The target was a nitroreductase from Chloroflexota, possibly a single domain of it: MQFRFNVIRVISKIHGYIYSGSGGRIGKKLGNQDIALLTTIGRKSGKRRNVPLAVIGHEEKYLIIGSFGGSPVHPAWFLNVESNPDVQIRLGSKVINASASIIRKSDDEYEKLWNKAVSVYQGFDSYKRATDREIPIIVLSPEN

The starting design was a 64-residue minibinder: QMSYEEQVLMTLLDLMEELAEKMNNDDEGGGGDDDDDEDKRVKAMEKMMDFMELVYEDFIMAAQ

Predicted structure:
């Protein structure tokens, strides 16, 4: 599936470009999914990296899921978050600073948060079944 | 005989060329109230997102 991976990469870059370039007016939703534009610090480059991700509101915080479509490897943005949990989120026209907390399968809250994610997009369960990798949940806490 | 993925990529590249053309051609220092170029830029972005809406589960959600 070389072309599929290339298509995914191209789509992600175009979406991020449109979302940022429109000041958040275009690209903030796809289907039933709210989209955040996450900015992380690249763990190798030190450069700002933008990625559009489905985002779920939860108790004045936000959830993003490191599912990477059921890939056996973690998405790059997750590795960046592990290295530096200080991130920025665009939510439509609003840009906020946030702190990332990683919730792993061993954490007591994992099943509750996973079930909330699936209630928003059932495909997360399909991704979980497609891999042996433990898919992390990231809680983004606004810092104002 | 293009595959589904190749057809999607070709459509994206066509839409990208249209979008890039609108973003670049509007760099001139024209009058500040000429919204015609902004409308074309916005329409190109919306056309791209409309296409992404058709394929978002196959590619966009998979990119999470």
């Amino acid at each position: 599936m070389q072309f599929r991976f290339n298509v995914i990469r191209v789509i992600s870059k175009i979406h991020g470009y449109i979302y940022s370039g429109s000041g958040g007016r275009i690209g903030k939703k796809l289907g039933n999914q709210d989209i955040a534009l996450l900015t992380t610090i690249g763990r190798k480059s030190g450069k700002r990296r933008n990625v559009p991700l489905a985002v779920i509101g939860h108790e004045e915080k936000y959830l993003i899921i490191g599912s990477f479509g059921g890939s056996p490897v973690h998405p790059a943005w997750f590795l960046n978050v592990e290295s530096n949990p200080d991130v920025q989120i665009r939510l439509g026209s609003k840009v906020i600073n946030a702190s990332a907390s990683i919730i792993r399968k061993s954490d007591d809250e994992y099943e509750k948060l996973w079930n909330k994610a699936v209630s928003v997009y059932q495909g997360f369960d399909s991704y979980k079944r497609a891999t042996d990798r433990e898919i992390p949940i990231i809680v983004l806490s606004p810092e104002n | 005989q293009m595959s589904y993925e190749e057809q999607v990529l070709m459509t994206l590249l066509d839409l990208m060329e249209e979008l890039a053309e609108k973003m670049n051609n509007d760099d001139e220092g024209g009058g500040g109230d000429d919204d015609d170029d902004e409308d074309k830029r916005v329409k190109a972005m919306e056309k791209m997102m409309d296409f992404m809406e058709l394929v978002y589960e196959d590619f966009i959600m998979a990119a999470q």

The site had two parts. One was the target's N-terminal helix, with an exposed, largely greasy face formed by Phe3, Val7, Ile8, Ile11, Ile14 and Ile18, followed by a loop carrying Ile26 and Leu30. The other lay beside it, around the target's Ala54, Gly69 and Tyr121. The binder's two helices, joined by a loop of glycines and acidic residues, lay along the target helix, and its C-terminus reached the second patch. All structures and changes in binding described here were computed, not measured.

## Variant 1: E5W

E5W was a probable impairment to predicted binding. Glu5, early in the binder's first helix, rested against the target's Phe3 and Arg4. Tryptophan kept both and reached Val7, but elsewhere the binder's Asp58 lost its backbone hydrogen bond to Arg4, and Tyr56 and Gln64 each gave up some packing. The larger ring may have nudged the binder out of position, and it also removed a negative charge beside an arginine.

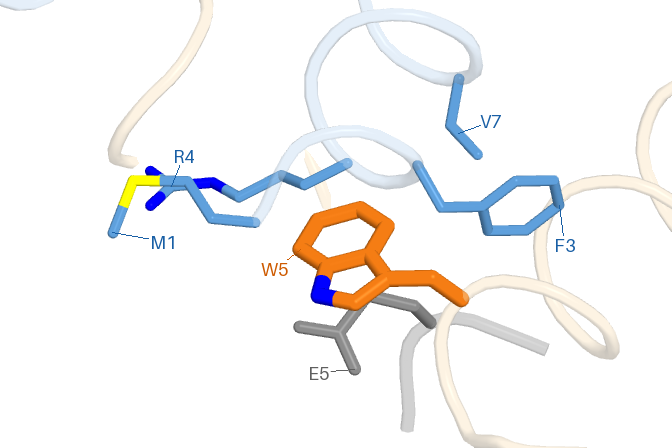
E5W beside target Phe3, Arg4 and Val7, with the old side chain in gray, the new one in orange and target residues in blue. Each close-up shows one of several predicted models, with close polar atoms joined by dashes; the discussion ignores those that don't recur across predictions.

## Variant 2: D58Q

Bearing D58Q, the binder was predicted to bind far less strongly. Asp58, in the second helix, had hydrogen-bonded to the target's Arg4 through its backbone, and the variant could not be placed reliably. Glutamine has the same backbone, so the cause was uncertain, though losing a carboxylate near Arg4 was a plausible one.

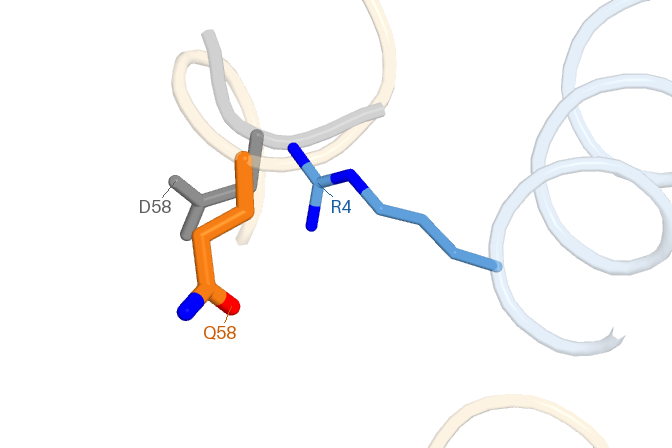
D58Q with target Arg4.

## Variant 3: F59G

Once F59G was introduced, the design became a weaker binder in the prediction. The binder's Phe59 had nestled among Arg4, Val7, Ile8 and Ile11 of the target helix, and without it no convincing complex emerged. Glycine removes all of that packing and is also a poor helix former, so either effect could have contributed.

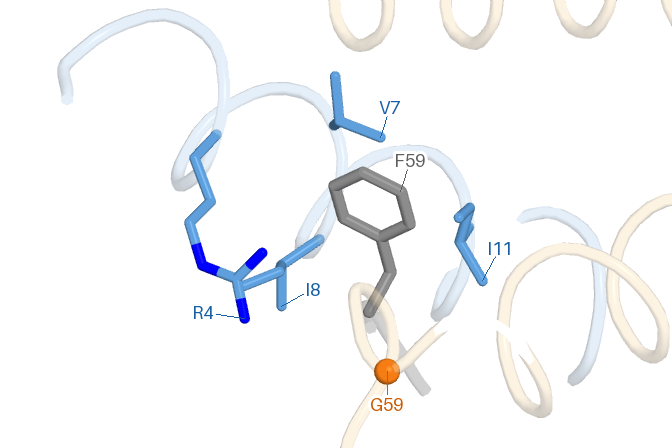
F59G, laid onto the parent's pose, with target Arg4, Val7, Ile8 and Ile11.

## Variant 4: M61W

With M61W, the binder was expected to engage the target less readily. Met61, near the end of the second helix, touched the target's Gln33, Ala54, Tyr121 and Phe124. Tryptophan retained these and added Val120, and the binder's Glu53 and Ile60 picked up new neighbors. However, Phe59 came away from the target's Arg4, and Ile60 from Ile11. Accommodating a rigid indole seems to have loosened the hold on the target helix.

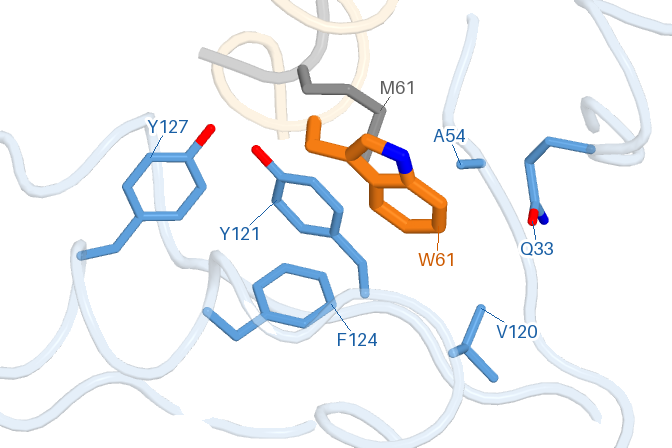
M61W among target Gln33, Ala54, Val120, Tyr121, Phe124 and Tyr127.

## Variant 5: E53R

For this binder, E53R was computed to hinder binding. Glu53, midway along the second helix, lay against the target's Leu30 and hydrogen-bonded to the backbone of its Gly31. The arginine variant had no dependable binding mode. A carboxylate can accept a hydrogen bond from a backbone amide where arginine cannot, and a positive charge may also have been unwelcome near the target's Lys29.

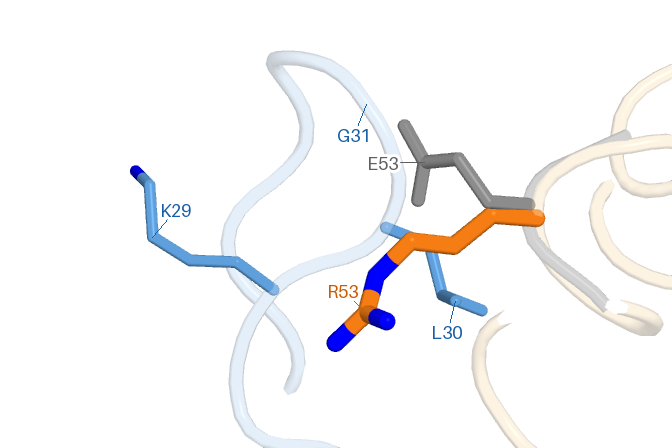
E53R beside target Lys29, Leu30 and Gly31.

## Variant 6: F59V

With F59V installed, the design was predicted to be an inferior binder. As with glycine, its position on the target became uncertain. Valine is hydrophobic, but probably too short to span the surface from the target's Arg4 to Ile11 that the ring had covered, and its branching suits a helix poorly.

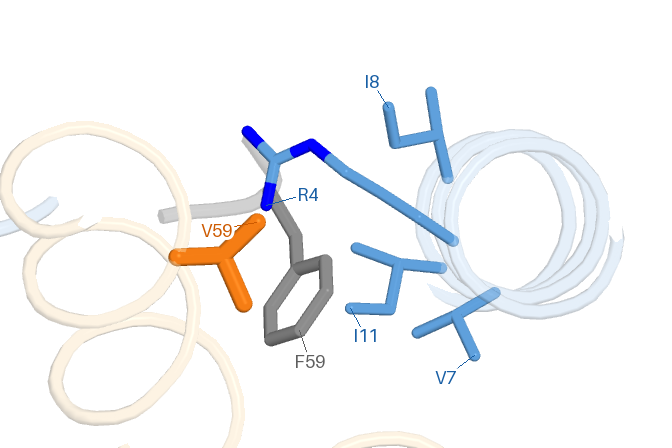
F59V, laid onto the parent's pose, with target Arg4, Val7, Ile8 and Ile11.

## Variant 7: Y56A

Y56A amounted to a probable loss in modelled binding. The binder's Tyr56 had covered Leu30 and Gly31 of the target loop, and the alanine variant found no well-defined position. A methyl group presumably could not replace the broad surface that the ring offered.

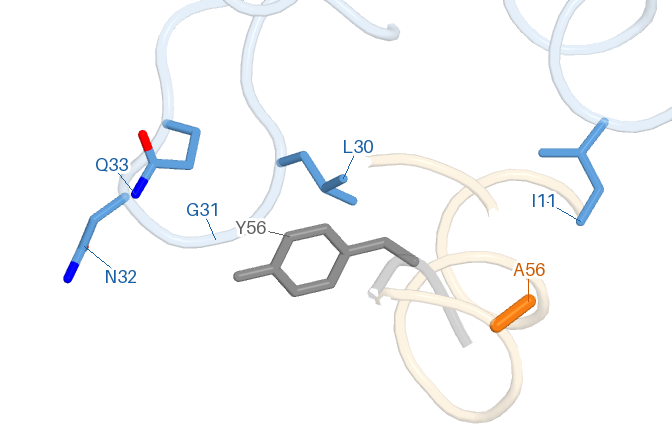
Y56A with target Ile11, Leu30, Gly31, Asn32 and Gln33.

## Variant 8: D26A

Carrying D26A, the binder was predicted to bind more strongly. Position 26 lies at the end of its first helix, and neither residue made a lasting contact with the target, so the contacts did not explain the gain. Alanine may have steadied the helix or eased repulsion in a very acidic stretch. This variant became the parent sequence.

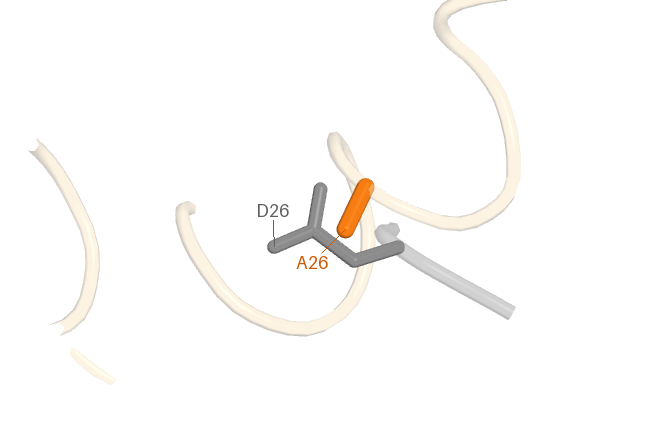
D26A, with no target residue near enough to be drawn.

## Variant 9: F59L

Once F59L was introduced, the new parent became a far weaker binder in the calculation, with no trustworthy placement on the target. Leucine is both hydrophobic and comfortable in a helix, so those properties alone were evidently insufficient. The target's Arg4, Val7, Ile8 and Ile11 appeared to need the size and flat shape of the phenyl ring.

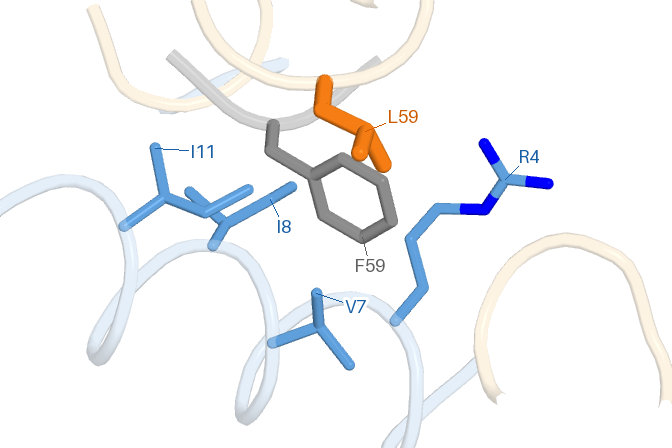
F59L with target Arg4, Val7, Ile8 and Ile11.

## Variant 10: Q64L

With Q64L, the binder was expected to bind far less readily. In the parent, the C-terminal Gln64 leaned on the target's Leu53 and Ala54, hydrogen-bonded to the backbones of Ala54 and Ile65, and used its own backbone to bond with Trp77. Leucine kept only the packing against Ala54. Contacts shifted further away too: the binder's Leu12 and Met45 gained some, while Glu46 and Met49 left the target's Ile26, and Glu5 left Arg4. The side-chain amide had probably pinned this end of the binder in a way a hydrocarbon could not.

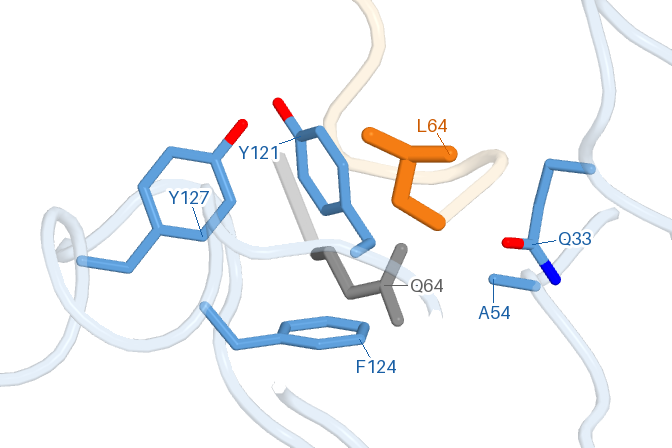
Q64L, with the old binder laid onto the new pose, near target Gln33, Ala54, Tyr121, Phe124 and Tyr127.

## Variant 11: G31D

G31D was essentially neutral for predicted binding. The binder's Gly31 sits in the connecting loop, and neither it nor the aspartate settled against the target. The loop apparently tolerated another charge, and the parent sequence was retained.

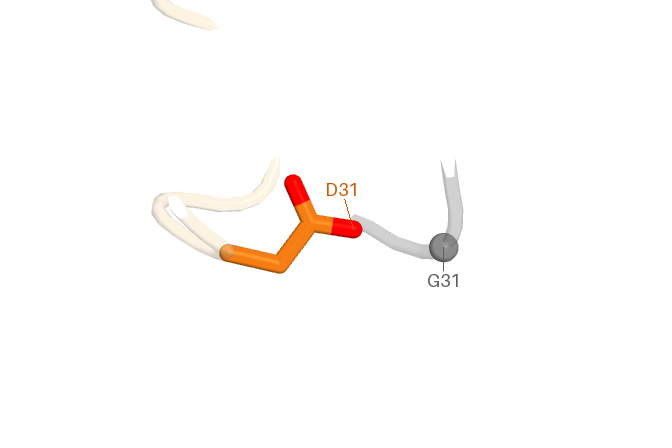
G31D, with the old binder laid onto the new pose and no target residue in range.

## Variant 12: M48K

With M48K in place, the design was computed to be a far inferior binder. Met48, in its second helix, had lain across the target's Ile14 and Ile18, and the lysine variant could not be docked with confidence. Lysine is similarly long and flexible, but burying its charge against isoleucines would be costly.

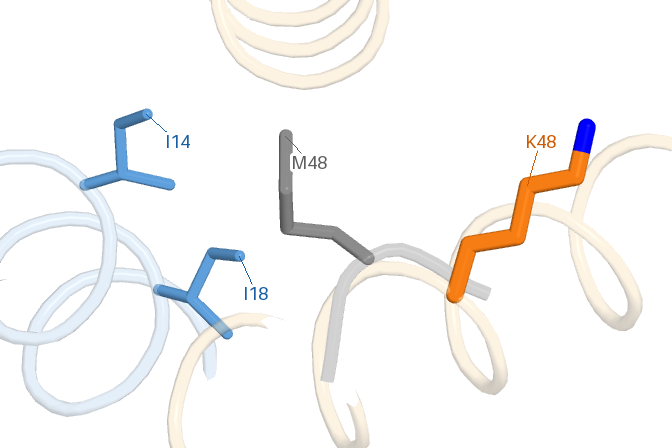
M48K, laid onto the parent's pose, with target Ile14 and Ile18.

## Variant 13: M45E

M45E was a probable, and large, impairment to computed binding. The binder's Met45 had bridged the target's Ile18 and Ile26. Glutamate still touched Ile26 and formed a salt bridge with the target's Arg25, but lost Ile18. An ion pair at the edge of the site seemed a poor exchange for hydrophobic burial.

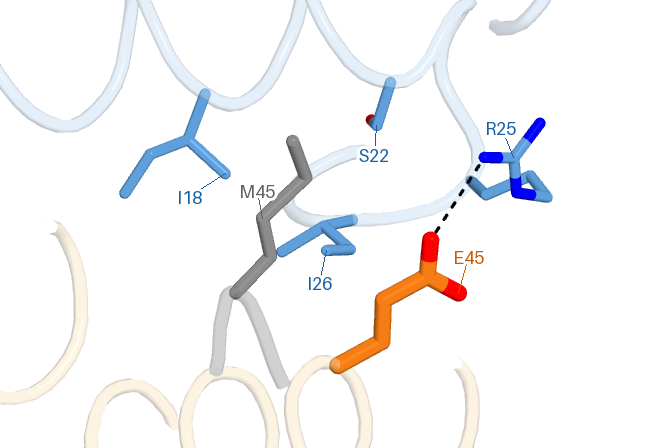
M45E among target Ile18, Ser22, Arg25 and Ile26.

## Variant 14: F59V

Bearing F59V, this time alongside D26A, the binder was predicted to bind far less strongly than its parent. Again no reliable complex formed. The benefit of Ala26 evidently could not make up for removing the ring from the target's Arg4, Val7, Ile8 and Ile11.

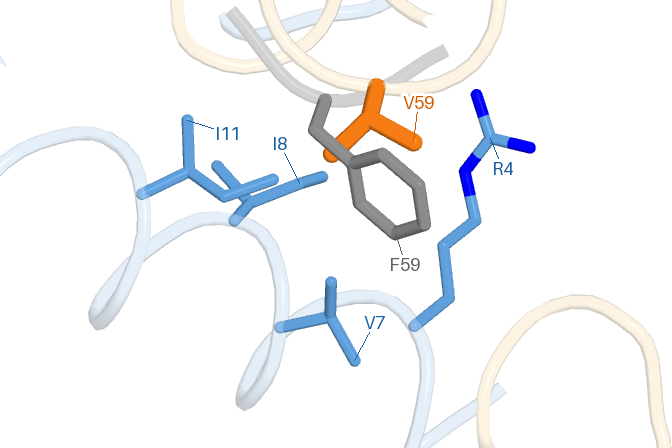
F59V with target Arg4, Val7, Ile8 and Ile11.

## Variant 15: A62G

Once A62G was introduced, the modelled binder became a weaker one. Ala62, at the end of the second helix, made a main-chain hydrogen bond with the target's Gly69. Glycine preserved it, though the binder's Glu57 lost touch with the target's Tyr121. The added flexibility may have let the helix end fray.

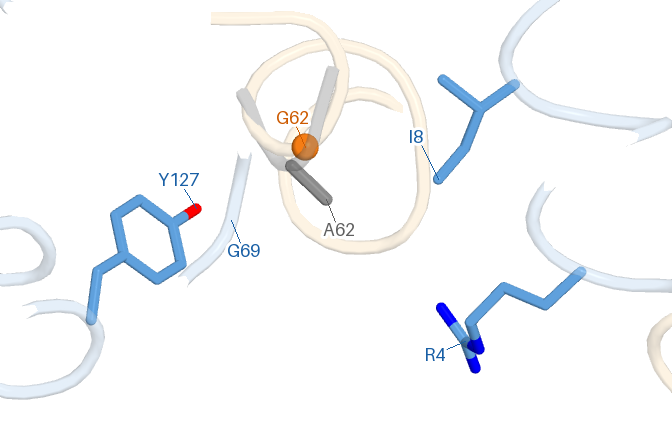
A62G with target Arg4, Ile8, Gly69 and Tyr127.

## Variant 16: E57Y

With E57Y, the binder was expected to bind far more readily. Glu57, in the second helix, had rested on the target's Tyr121, yet the tyrosine made no persistent target contact. Instead, the binder shifted on the target. Its Met2 and Met10 gained the target's Phe3, and Met10 also reached Asn6, while Glu5 gave up Phe3 and Arg4, including a salt bridge to the latter. The benefit therefore seemed indirect, perhaps arising from the removal of a charge or from altered packing within the binder. This variant became the parent sequence.

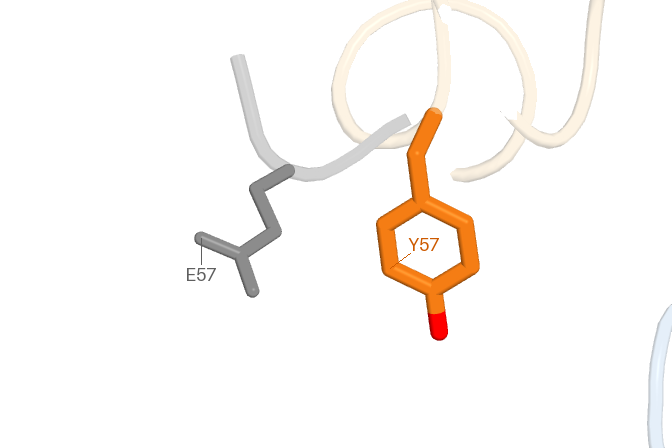
E57Y, with the old binder laid onto the new pose and no target residue close enough to show.

## Variant 17: I60V

I60V made little difference to predicted binding. Valine at binder position 60 reached the target's Ile11 and Leu30 just as isoleucine had, suggesting that the extra carbon was dispensable. Elsewhere, the binder's Met61 lost Leu30 and its Arg41 approached the like-charged target Arg25, with no clear net cost. The substitution was not carried forward.

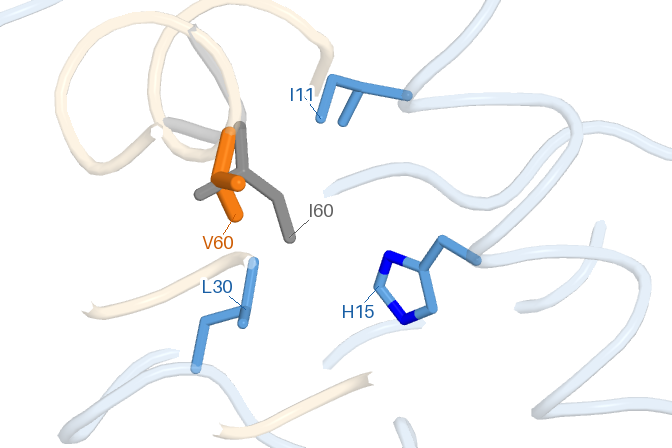
I60V with target Ile11, His15 and Leu30.

## Variant 18: D36E

With D36E installed, the design was predicted to be a roughly equivalent binder. Position 36, at the start of its second helix, stayed clear of the target with either side chain, and the charge was conserved. The parent sequence stood.

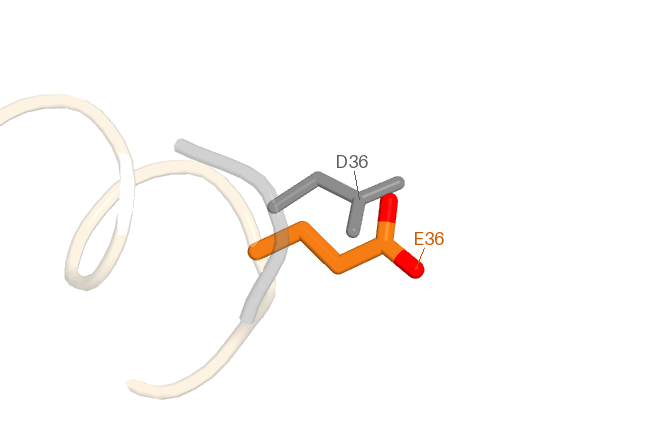
D36E, with no target residue within drawing distance.

## The final design and what the target wants

The best design carried D26A/E57Y and was predicted to bind far better than the start, with a confidently modelled interface: QMSYEEQVLMTLLDLMEELAEKMNNADEGGGGDDDDDEDKRVKAMEKMMDFMELVYYDFIMAAQ

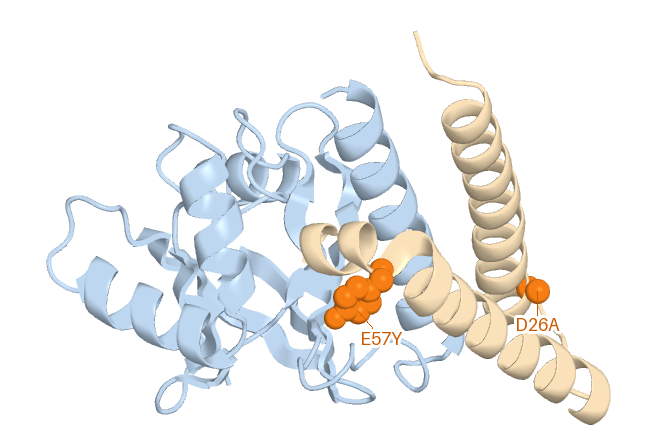
The final complex, with the target in pale blue, the binder in pale orange and the side chains that differ from the start as orange spheres.

The predictions favored continuous hydrophobic cover for the target's N-terminal helix and the loop after it. On the binder's second helix, that meant phenylalanine at 59 against target Arg4, Val7 and Ile8, and uncharged, greasy side chains at 45 and 48 against Ile18 and Ile14. Met49 and Met52 continued this strip, although they were never varied. Tyrosine was preferred to alanine at 56, while either isoleucine or valine served at 60. In the final pose, the first helix added Met2, Leu9 and Met10 around target Phe3, Leu13 against Val7, Val10 and Ile11, and a salt bridge from Glu17 to target Lys13.

Around this core, the predictions favored keeping the binder's Glu53, Asp58 and Gln64, with methionine at 61 and alanine at 62 beside target Gly69. These preferences were established before the pose shifted, after which Asp58 no longer touched the target and Gln64 packed without its hydrogen bonds.

The modelling argued against charges in the hydrophobic strip, even with a salt bridge on offer, against smaller replacements for Phe59, and against tryptophan at 5 or 61, where extra local packing came with losses elsewhere. Both predicted gains came from replacing acidic residues with neutral ones that made no lasting target contact, so positions outside the interface also deserve attention.